Engineer: The target is an archaeal DUF4430 domain-containing protein: MENEMLFGRPNSRTRINIDIFINFGNDEIFHKKIQAKPGISALDALAEVAQIDYLPDDSATAHHGAMVTGINGFKVDLHHFWMYYAFMNDQPGWSLPMCTPDSFAITGDCRLGWRYHTKADEADTLRYGPLYSSSCINKIRRCGRQF

The starting design is an 81-residue minibinder: MSEEEAWRRARELYERAEREVEEAARRYSDPRELERELRRILRRYSDRLKSMEKGGYYAFPLRYLIDAILLERGAIRPGRR

Structure prediction before any mutation:
């Protein structure tokens, strides 16, 4: 049966393309495309392109799922945190995954956007996506009083 | 409910949690006691936030705030990759 020969072929011939964007918050955006096997987590995908500080999933500390606490030296502090967003090819726009990045399995081509947030830009990020420029949005708001 | 109202309600609940976290950080100097109290606050608010329209967005910032305090106080330690 030909299925046995085809079954023996390595799954590595099936690859997905992931565009990874990292927005450090001051109009500084990093971008790299990787190829990976389907099922790579958002955390593992990020680790292929950046140095990550993180808190692991650790039942002893009651932290459920991994948390990214730093990317390339931009560390979580009392005013800044990291969030990630997905743009799947079959959806119109960015979405916020409702799981930690170690639990988000990527099964098809997509974009991942990581943003170094402040509290002030949380709502705008969900409205405009993780890659927007805060300075451009603030300019629009100041000029929008005439509309 | 309007989108603006959904965001406002989620932010208000988060800000309440944030005030409790900040009060706990002032009250408890011992890292173990602080970690226990911040875990209690996280549990109390996390499910409420996740159940709200737009509230899920704030559940992760609340966890991040708590973890930032615990890292600063030496109660937990990060890994690196």
């Amino acid at each position: 049966m030909e299925n046995e020969m085809l079954f023996g072929r390595p799954n590595s011939r099936t690859r997905i393309n992931i565009d990874i964007f990292i927005n450090f918050g001051n109009d500084e955006i990093f971008h790299k495309k990787i190829q990976a096997k389907p099922g790579i987590s958002a955390l593992d995908a990020l680790a292929e392109v950046a140095q990550i500080d993180y808190l692991p999933d650790d039942s002893a500390t009651a932290h459920h799922g991994a948390m990214v606490t730093g990317i390339n030296g931009f560390k979580v502090d009392l005013h800044h945190f990291w969030m990630y967003y997905a743009f799947m090819n079959d959806q119109p726009g960015w979405s916020l995954p409702m799981c930690t990045p170690d639990s988000f399995a990527i099964t098809g081509d997509c974009r991942l956007g990581w943003r170094y947030h402040t509290k002030a830009d949380e709502a705008d990020t969900l409205r405009y996506g993780p890659l927007y420029s805060s300075s451009c949005i603030n300019k629009i708001r100041r000029c929008g009083r005439q509309f | 409910m309007s989108e603006e109202e959904a965001w406002r309600r989620a932010r208000e609940l988060y800000e309440r949690a944030e005030r409790e976290v900040e009060e706990a950080a002032r009250r408890y100097s011992d890292p173990r006691e602080l970690e226990r109290e911040l875990r209690r606050i996280l549990r109390r608010y996390s499910d409420r936030l996740k159940s709200m329209e737009k509230g899920g967005y704030y559940a992760f910032p609340l966890r991040y705030l708590i973890d930032a305090i615990l890292l600063e106080r030496g109660a937990i330690r990060p890994g690196r990759r």

How does it sit?

Analyst: Nothing here is measured; every structure and outcome is a computed prediction. The binder's third helix lays Tyr57, Phe60 and Tyr64 against a largely hydrophobic target surface that includes Met67, Phe81, Met83 and Leu96. Its tail pairs as a strand with the target's Ile52 and Tyr54, while its first two helices add scattered contacts.

Engineer: The first step changes the binder's Arg80 to Glu. Is that likely to gain or lose affinity?

Analyst: Likely to lose it. Arg80, in the tail, packs against the target's Gln51 and forms a salt bridge with Asp53. The variant has no reliable predicted placement, plausibly because Glu turns that attraction into repulsion. The starting design remains the running best.

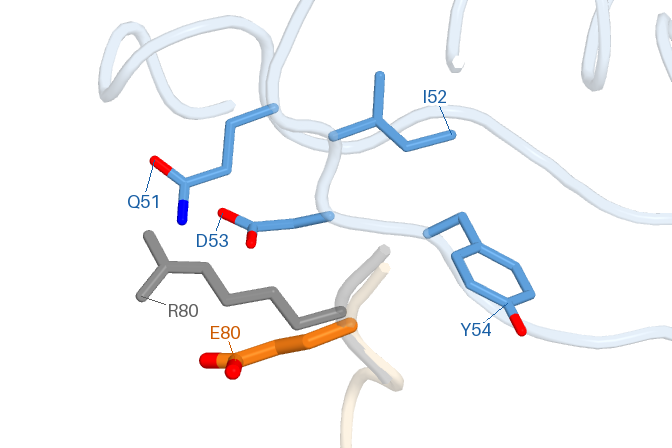
Arg80 to Glu near the target's Gln51 and Asp53, with the old side chain gray, the new one orange and target residues blue. Throughout, dashed lines are the polar contacts of just the one model drawn; a bond that most other predictions lack is treated as absent in the text.

Engineer: True or false: Tyr64 to Val with Arg81 to Glu would favor binding.

Analyst: False; the prediction disfavors it. Tyr64 lies against the target's Met67, Phe81, Trp82 and Met83 and hydrogen bonds to Trp82's backbone, while Arg81 pairs with the target's Asp44. The new contacts are uncertain, but Val lacks the ring and hydroxyl, and Glu reverses the charge. Either could be responsible.

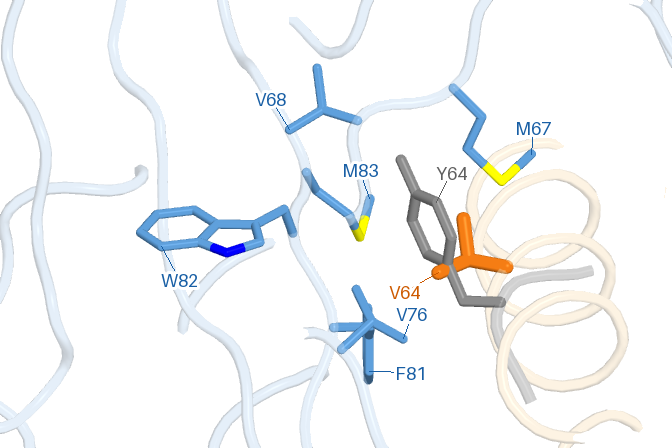
Tyr64 to Val, with the target's Met67, Phe81, Trp82 and Met83.

Engineer: Is Tyr57 to His with Arg80 to Glu an upgrade or a downgrade?

Analyst: A predicted downgrade, with no dependable binding geometry. Tyr57 rests on the target's Leu96, Glu122 and Leu126, and the smaller, more polar His might cover them less well. But Glu80 already fares worse alone, so this says little about His.

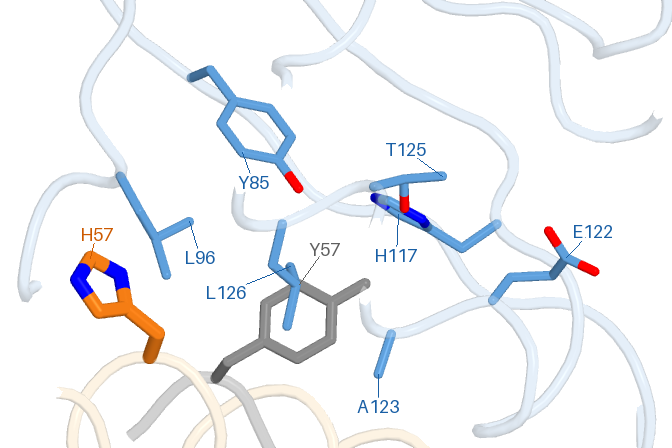
Tyr57 to His, with the target's Leu96, Glu122 and Leu126.

Engineer: Is Leu71 to Tyr a favorable change?

Analyst: No, it is modelled as unfavorable. Leu71, late in the third helix, packs against the target's Thr69. The variant cannot be placed with confidence, so it is only an inference that the long, rigid ring fits this spot poorly.

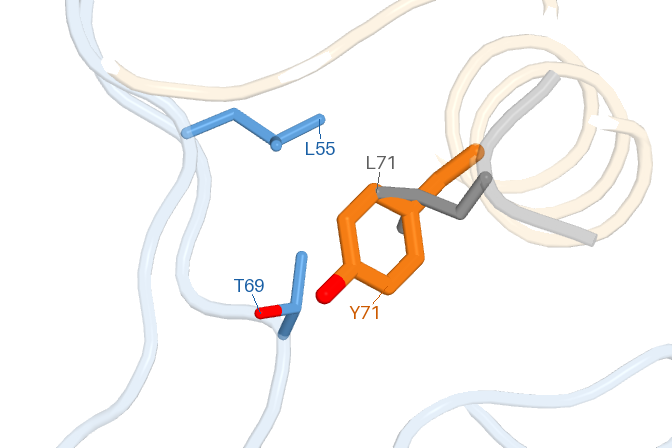
Leu71 to Tyr, with the target's Leu55 and Thr69.

Engineer: Would Asp67 to Tyr with Pro78 to Glu gain or lose affinity?

Analyst: Likely neither; affinity probably holds. Tyr67 keeps Asp's packing on the target's Leu55 and Met67, and trades a hydrogen bond to His63 for packing against it. In the binder's loop, Pro78 only grazes the target. Glu78 hydrogen bonds to the target's Thr69 and pairs with Lys75, but also approaches the like-charged Asp53. Gains and costs may cancel, and neither substitution is kept.

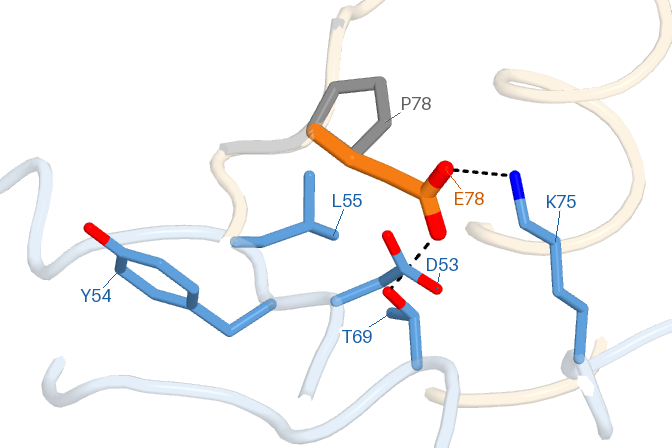
Pro78 to Glu, with the target's Asp53, Thr69 and Lys75.

Engineer: True or false: Ala68 to Met with Arg80 to Asn would favor binding.

Analyst: False; weaker binding is expected, and the arrangement is uncertain. Ala68 sits against the target's Asp77 and Leu78, where Met may be too large. Neutral Asn cannot reproduce Arg80's salt bridge to the target's Asp53. The two effects can't be separated.

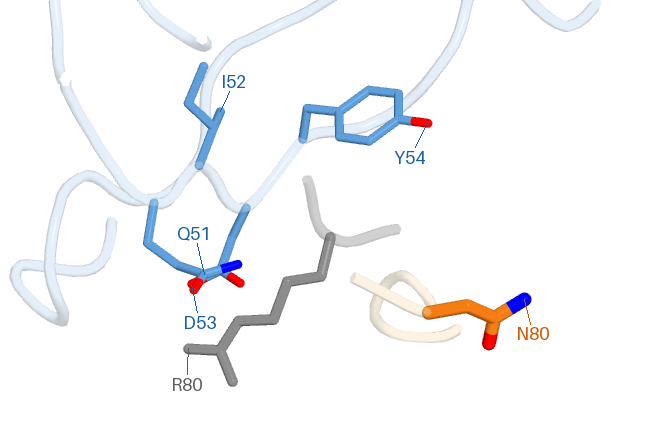
Arg80 to Asn, laid onto the earlier design's pose, with the target's Gln51 and Asp53.

Engineer: And Ala68 to Ser alone: upgrade or downgrade?

Analyst: A computed downgrade, with no trustworthy pose. Ser adds little bulk, but it brings a hydroxyl toward the target's nonpolar Leu78 and supports a helix less well than Ala. Together with Met, this suggests the position prefers something both small and nonpolar.

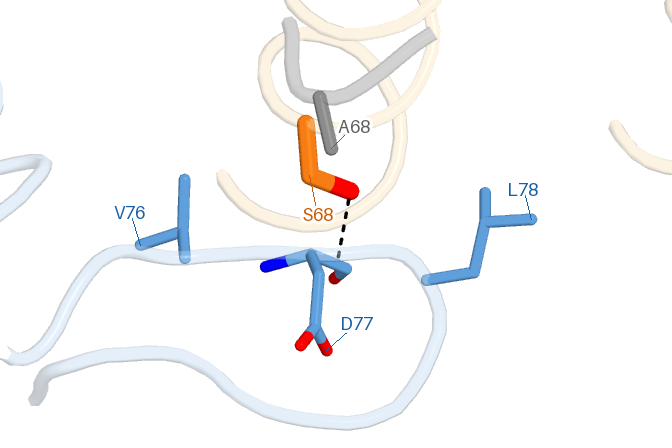
Ala68 to Ser, with the target's Val76, Asp77 and Leu78.

Engineer: Is Arg63 to Glu with Arg81 to Gln favorable?

Analyst: No, the prediction is unfavorable. The binder's Arg63 packs on the target's His63 and Met67 and hydrogen bonds to the backbone of His64 and Gly65. Glu cannot donate such bonds, and Gln81 lacks the charge to pair with the target's Asp44. The variant's placement is unresolved, and either loss could matter.

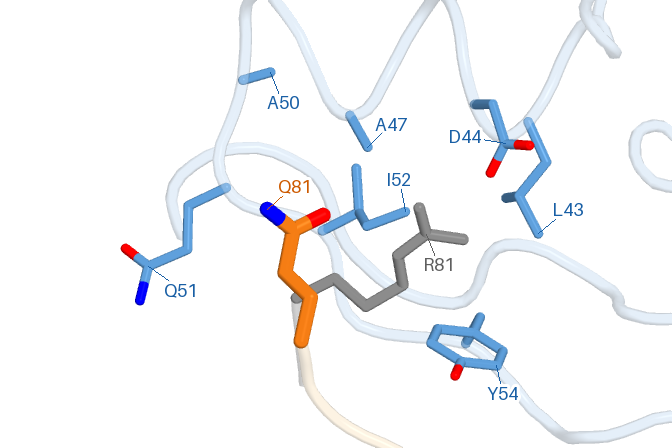
Arg81 to Gln, with the target's Asp44, Ile52 and Tyr54.

Engineer: Would Phe60 to Tyr with Pro78 to Ile gain or lose affinity?

Analyst: It would likely lose. Phe60 nestles against the target's Met83, Met98 and Cys99, where an added hydroxyl might lack room or a partner. Replacing Pro78, which has little target contact, could alter the loop leading into the tail. Without a convincing model of this complex, both explanations stay open.

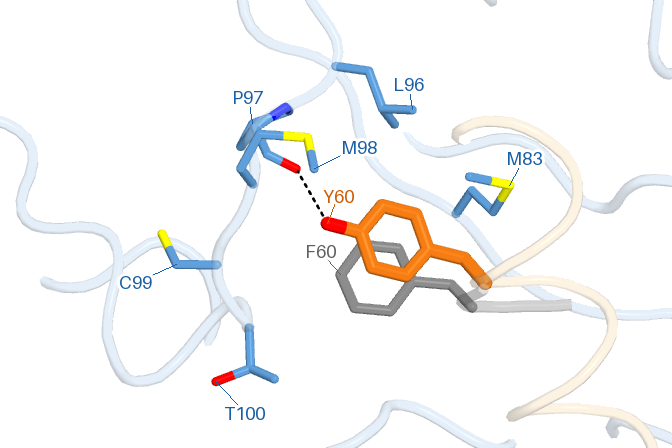
Phe60 to Tyr, with the target's Met83, Met98 and Cys99.

Engineer: True or false: Glu18 to Asp with Tyr57 to Met would favor binding.

Analyst: False; it is predicted to disfavor binding, and no clear pose emerges. Glu18, on the first helix, forms a salt bridge with the target's Lys119 that the shorter Asp might not reach. Met57 gives up the flat ring resting on the target's Leu96 and Leu126. Neither is tested alone, and the starting design still stands.

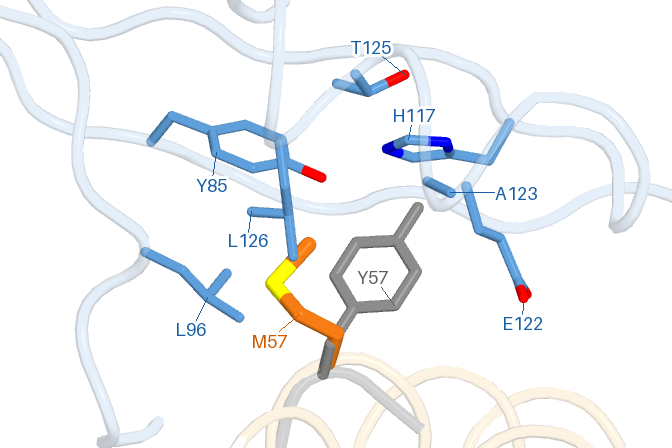
Tyr57 to Met, laid onto the earlier design's pose, with the target's Leu96, Glu122 and Leu126.

Engineer: Is Lys50 to Phe an upgrade or a downgrade?

Analyst: A large predicted upgrade, and the new running best. Lys50, on the second helix, has no lasting target contact, whereas Phe packs against the target's His63. Elsewhere, the binder's Arg39 gains a salt bridge to Asp58, Phe60 reaches Met67, and Tyr64 hydrogen bonds to Val68's backbone. Arg39's packing on the target's Thr61 and Ile69's on Leu78 disappear. The ring may help settle the wider interface.

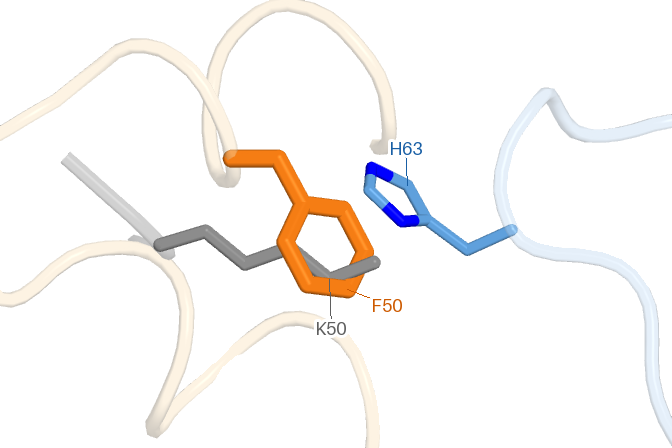
Lys50 to Phe, with the target's His63.

Engineer: Building on that, is Phe50 to Leu with Phe60 to Arg favorable?

Analyst: No, it is modelled as strongly unfavorable. Leu50 loses hold of the target's His63. Arg60 touches the target's Met83 and hydrogen bonds to Pro97's backbone, but gives up Phe's packing on Met67, Met98 and Cys99. A charge probably suits those sulfur-containing, nonpolar neighbors poorly, though both substitutions remove a ring and either could dominate.

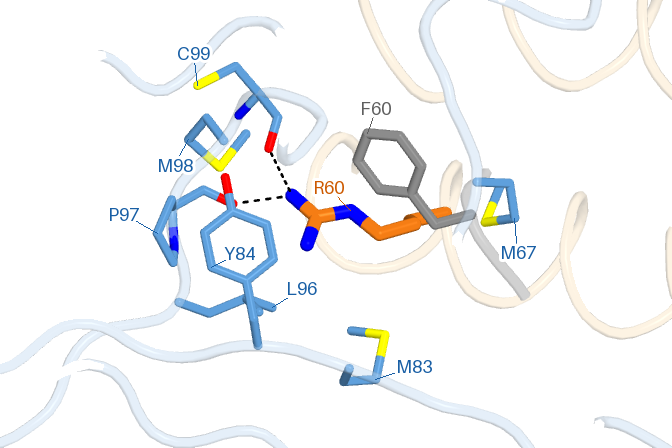
Phe60 to Arg, with the target's Met67, Met83, Pro97, Met98 and Cys99.

Engineer: Would Arg81 to His gain or lose affinity?

Analyst: It would likely lose. His keeps the backbone pairing with the target's Ile52 and adds packing on Leu43 and Ala47, but the salt bridge to Asp44 becomes just a hydrogen bond. The binder's Phe50 gains contact with Met98, while Arg80 slips off Gln51. Positive charge seems worth more here than extra packing, consistent with the Glu and Gln variants.

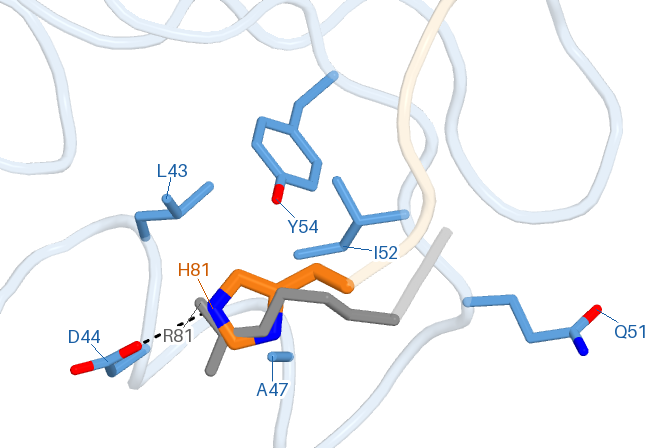
Arg81 to His, with the target's Leu43, Asp44, Ala47 and Ile52.

Engineer: True or false: Phe50 to Trp with Arg80 to Glu would favor binding.

Analyst: False; predicted binding is much weaker. Trp50 touches the target's His63 and Met98, but the binder's Phe60 loses Met98 and Cys99, perhaps displaced by the larger ring. Glu80 replaces the salt bridge to the target's Asp53 with a like-charge encounter. Given Glu80's earlier result, Trp cannot be judged separately.

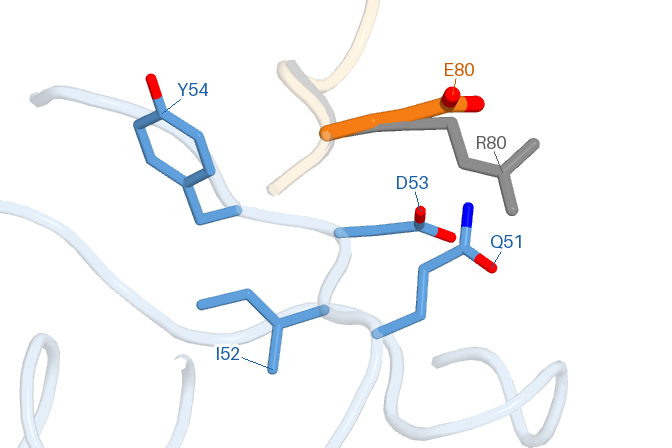
Arg80 to Glu, with the target's Gln51 and Asp53.

Engineer: Is Glu72 to Asp with Gly79 to Pro an upgrade or a downgrade?

Analyst: A large predicted downgrade, leaving no credible placement. Glu72, on the third helix, only brushes the target's Leu78, whereas Gly79 pairs backbone to backbone with the target's Tyr54. Pro has no amide hydrogen and restricts the backbone, so disrupted strand pairing is a reasonable suspicion, though Asp72 may contribute.

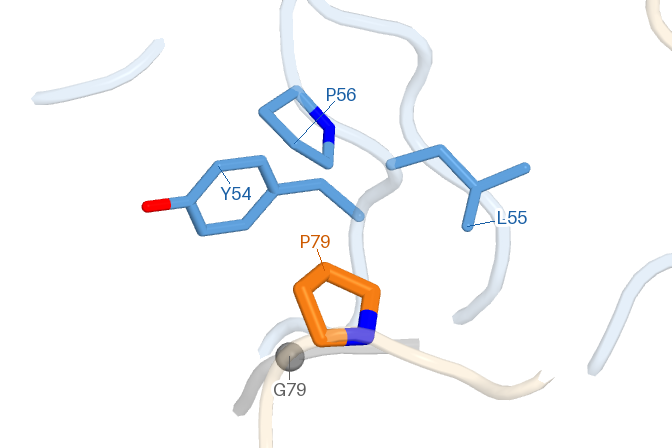
Gly79 to Pro, with the target's Tyr54, Leu55 and Pro56.

Engineer: Is Glu72 to Arg with Pro78 to Ala favorable?

Analyst: It is predicted to be neutral. Arg72 packs more fully on the target's Leu78, while the binder's Ala78 skims Asp53, Tyr54, Leu55 and Thr69 just as Pro does. Both positions seem to tolerate these substitutions, but the Phe50 design remains the running best.

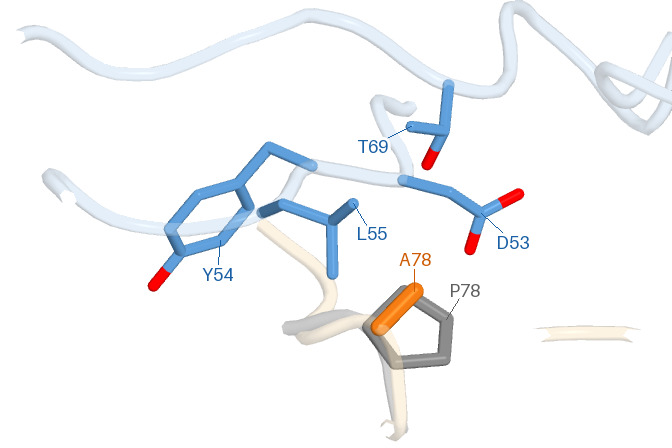
Pro78 to Ala, with the target's Asp53, Tyr54, Leu55 and Thr69.

Engineer: Would Pro61 to Arg with Gly79 to Arg gain or lose affinity?

Analyst: It would likely gain a great deal, and it becomes the running best. Pro61 has no persistent contact in the Phe50 design. Arg61 lays its long side chain against the target's Phe81 and Met83 and forms a salt bridge with Glu122. Arg79 preserves the backbone bond to the target's Tyr54 and adds packing on Tyr54 and Pro56. The binder's Tyr57 also gains contacts with Met83 and Glu122, while Glu18 loses its bridge to Lys119. Both arginines appear useful, but their shares are unknown.

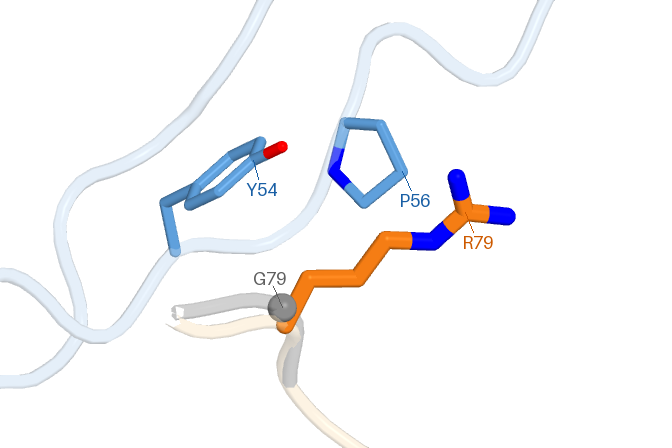
Gly79 to Arg, with the target's Tyr54 and Pro56.

Engineer: Which design is best overall?

Analyst: The one carrying Lys50 to Phe, Pro61 to Arg and Gly79 to Arg, with a confidently modelled interface and far better predicted binding than the start: MSEEEAWRRARELYERAEREVEEAARRYSDPRELERELRRILRRYSDRLFSMEKGGYYAFRLRYLIDAILLERGAIRPRRR

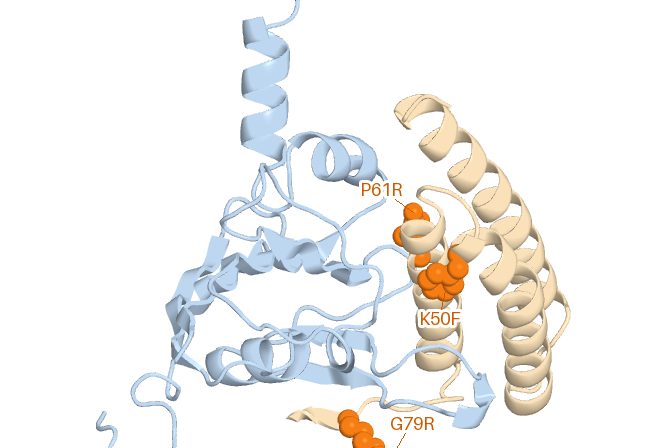
The final complex, with the target pale blue, the binder pale orange and side chains that differ from the start as orange spheres.

Engineer: What does this target want from a binder?

Analyst: The predictions favor aromatic residues at binder positions 57, 60 and 64, covering the target's methionine-rich surface, although substitutions there all come paired with others. Alongside them, they favor a small Ala68 and an aliphatic Leu71. Phe50 gives the clearest single gain, yet its contact with the target's His63 is not evident in the final model, so that contact alone may not explain it.

They also favor a strand-pairing tail, with Arg80 and Arg81 meeting the target's Asp53 and Asp44. Arg61 and Arg79, taken together, add packing and a salt bridge to the target's Glu122. Binder positions 67, 72 and 78 look more forgiving. What the predictions discourage is removing or reversing the positive charges at 80 and 81, Ser at 68 and Tyr at 71, and, less certainly, a charge at 60 or proline in the strand.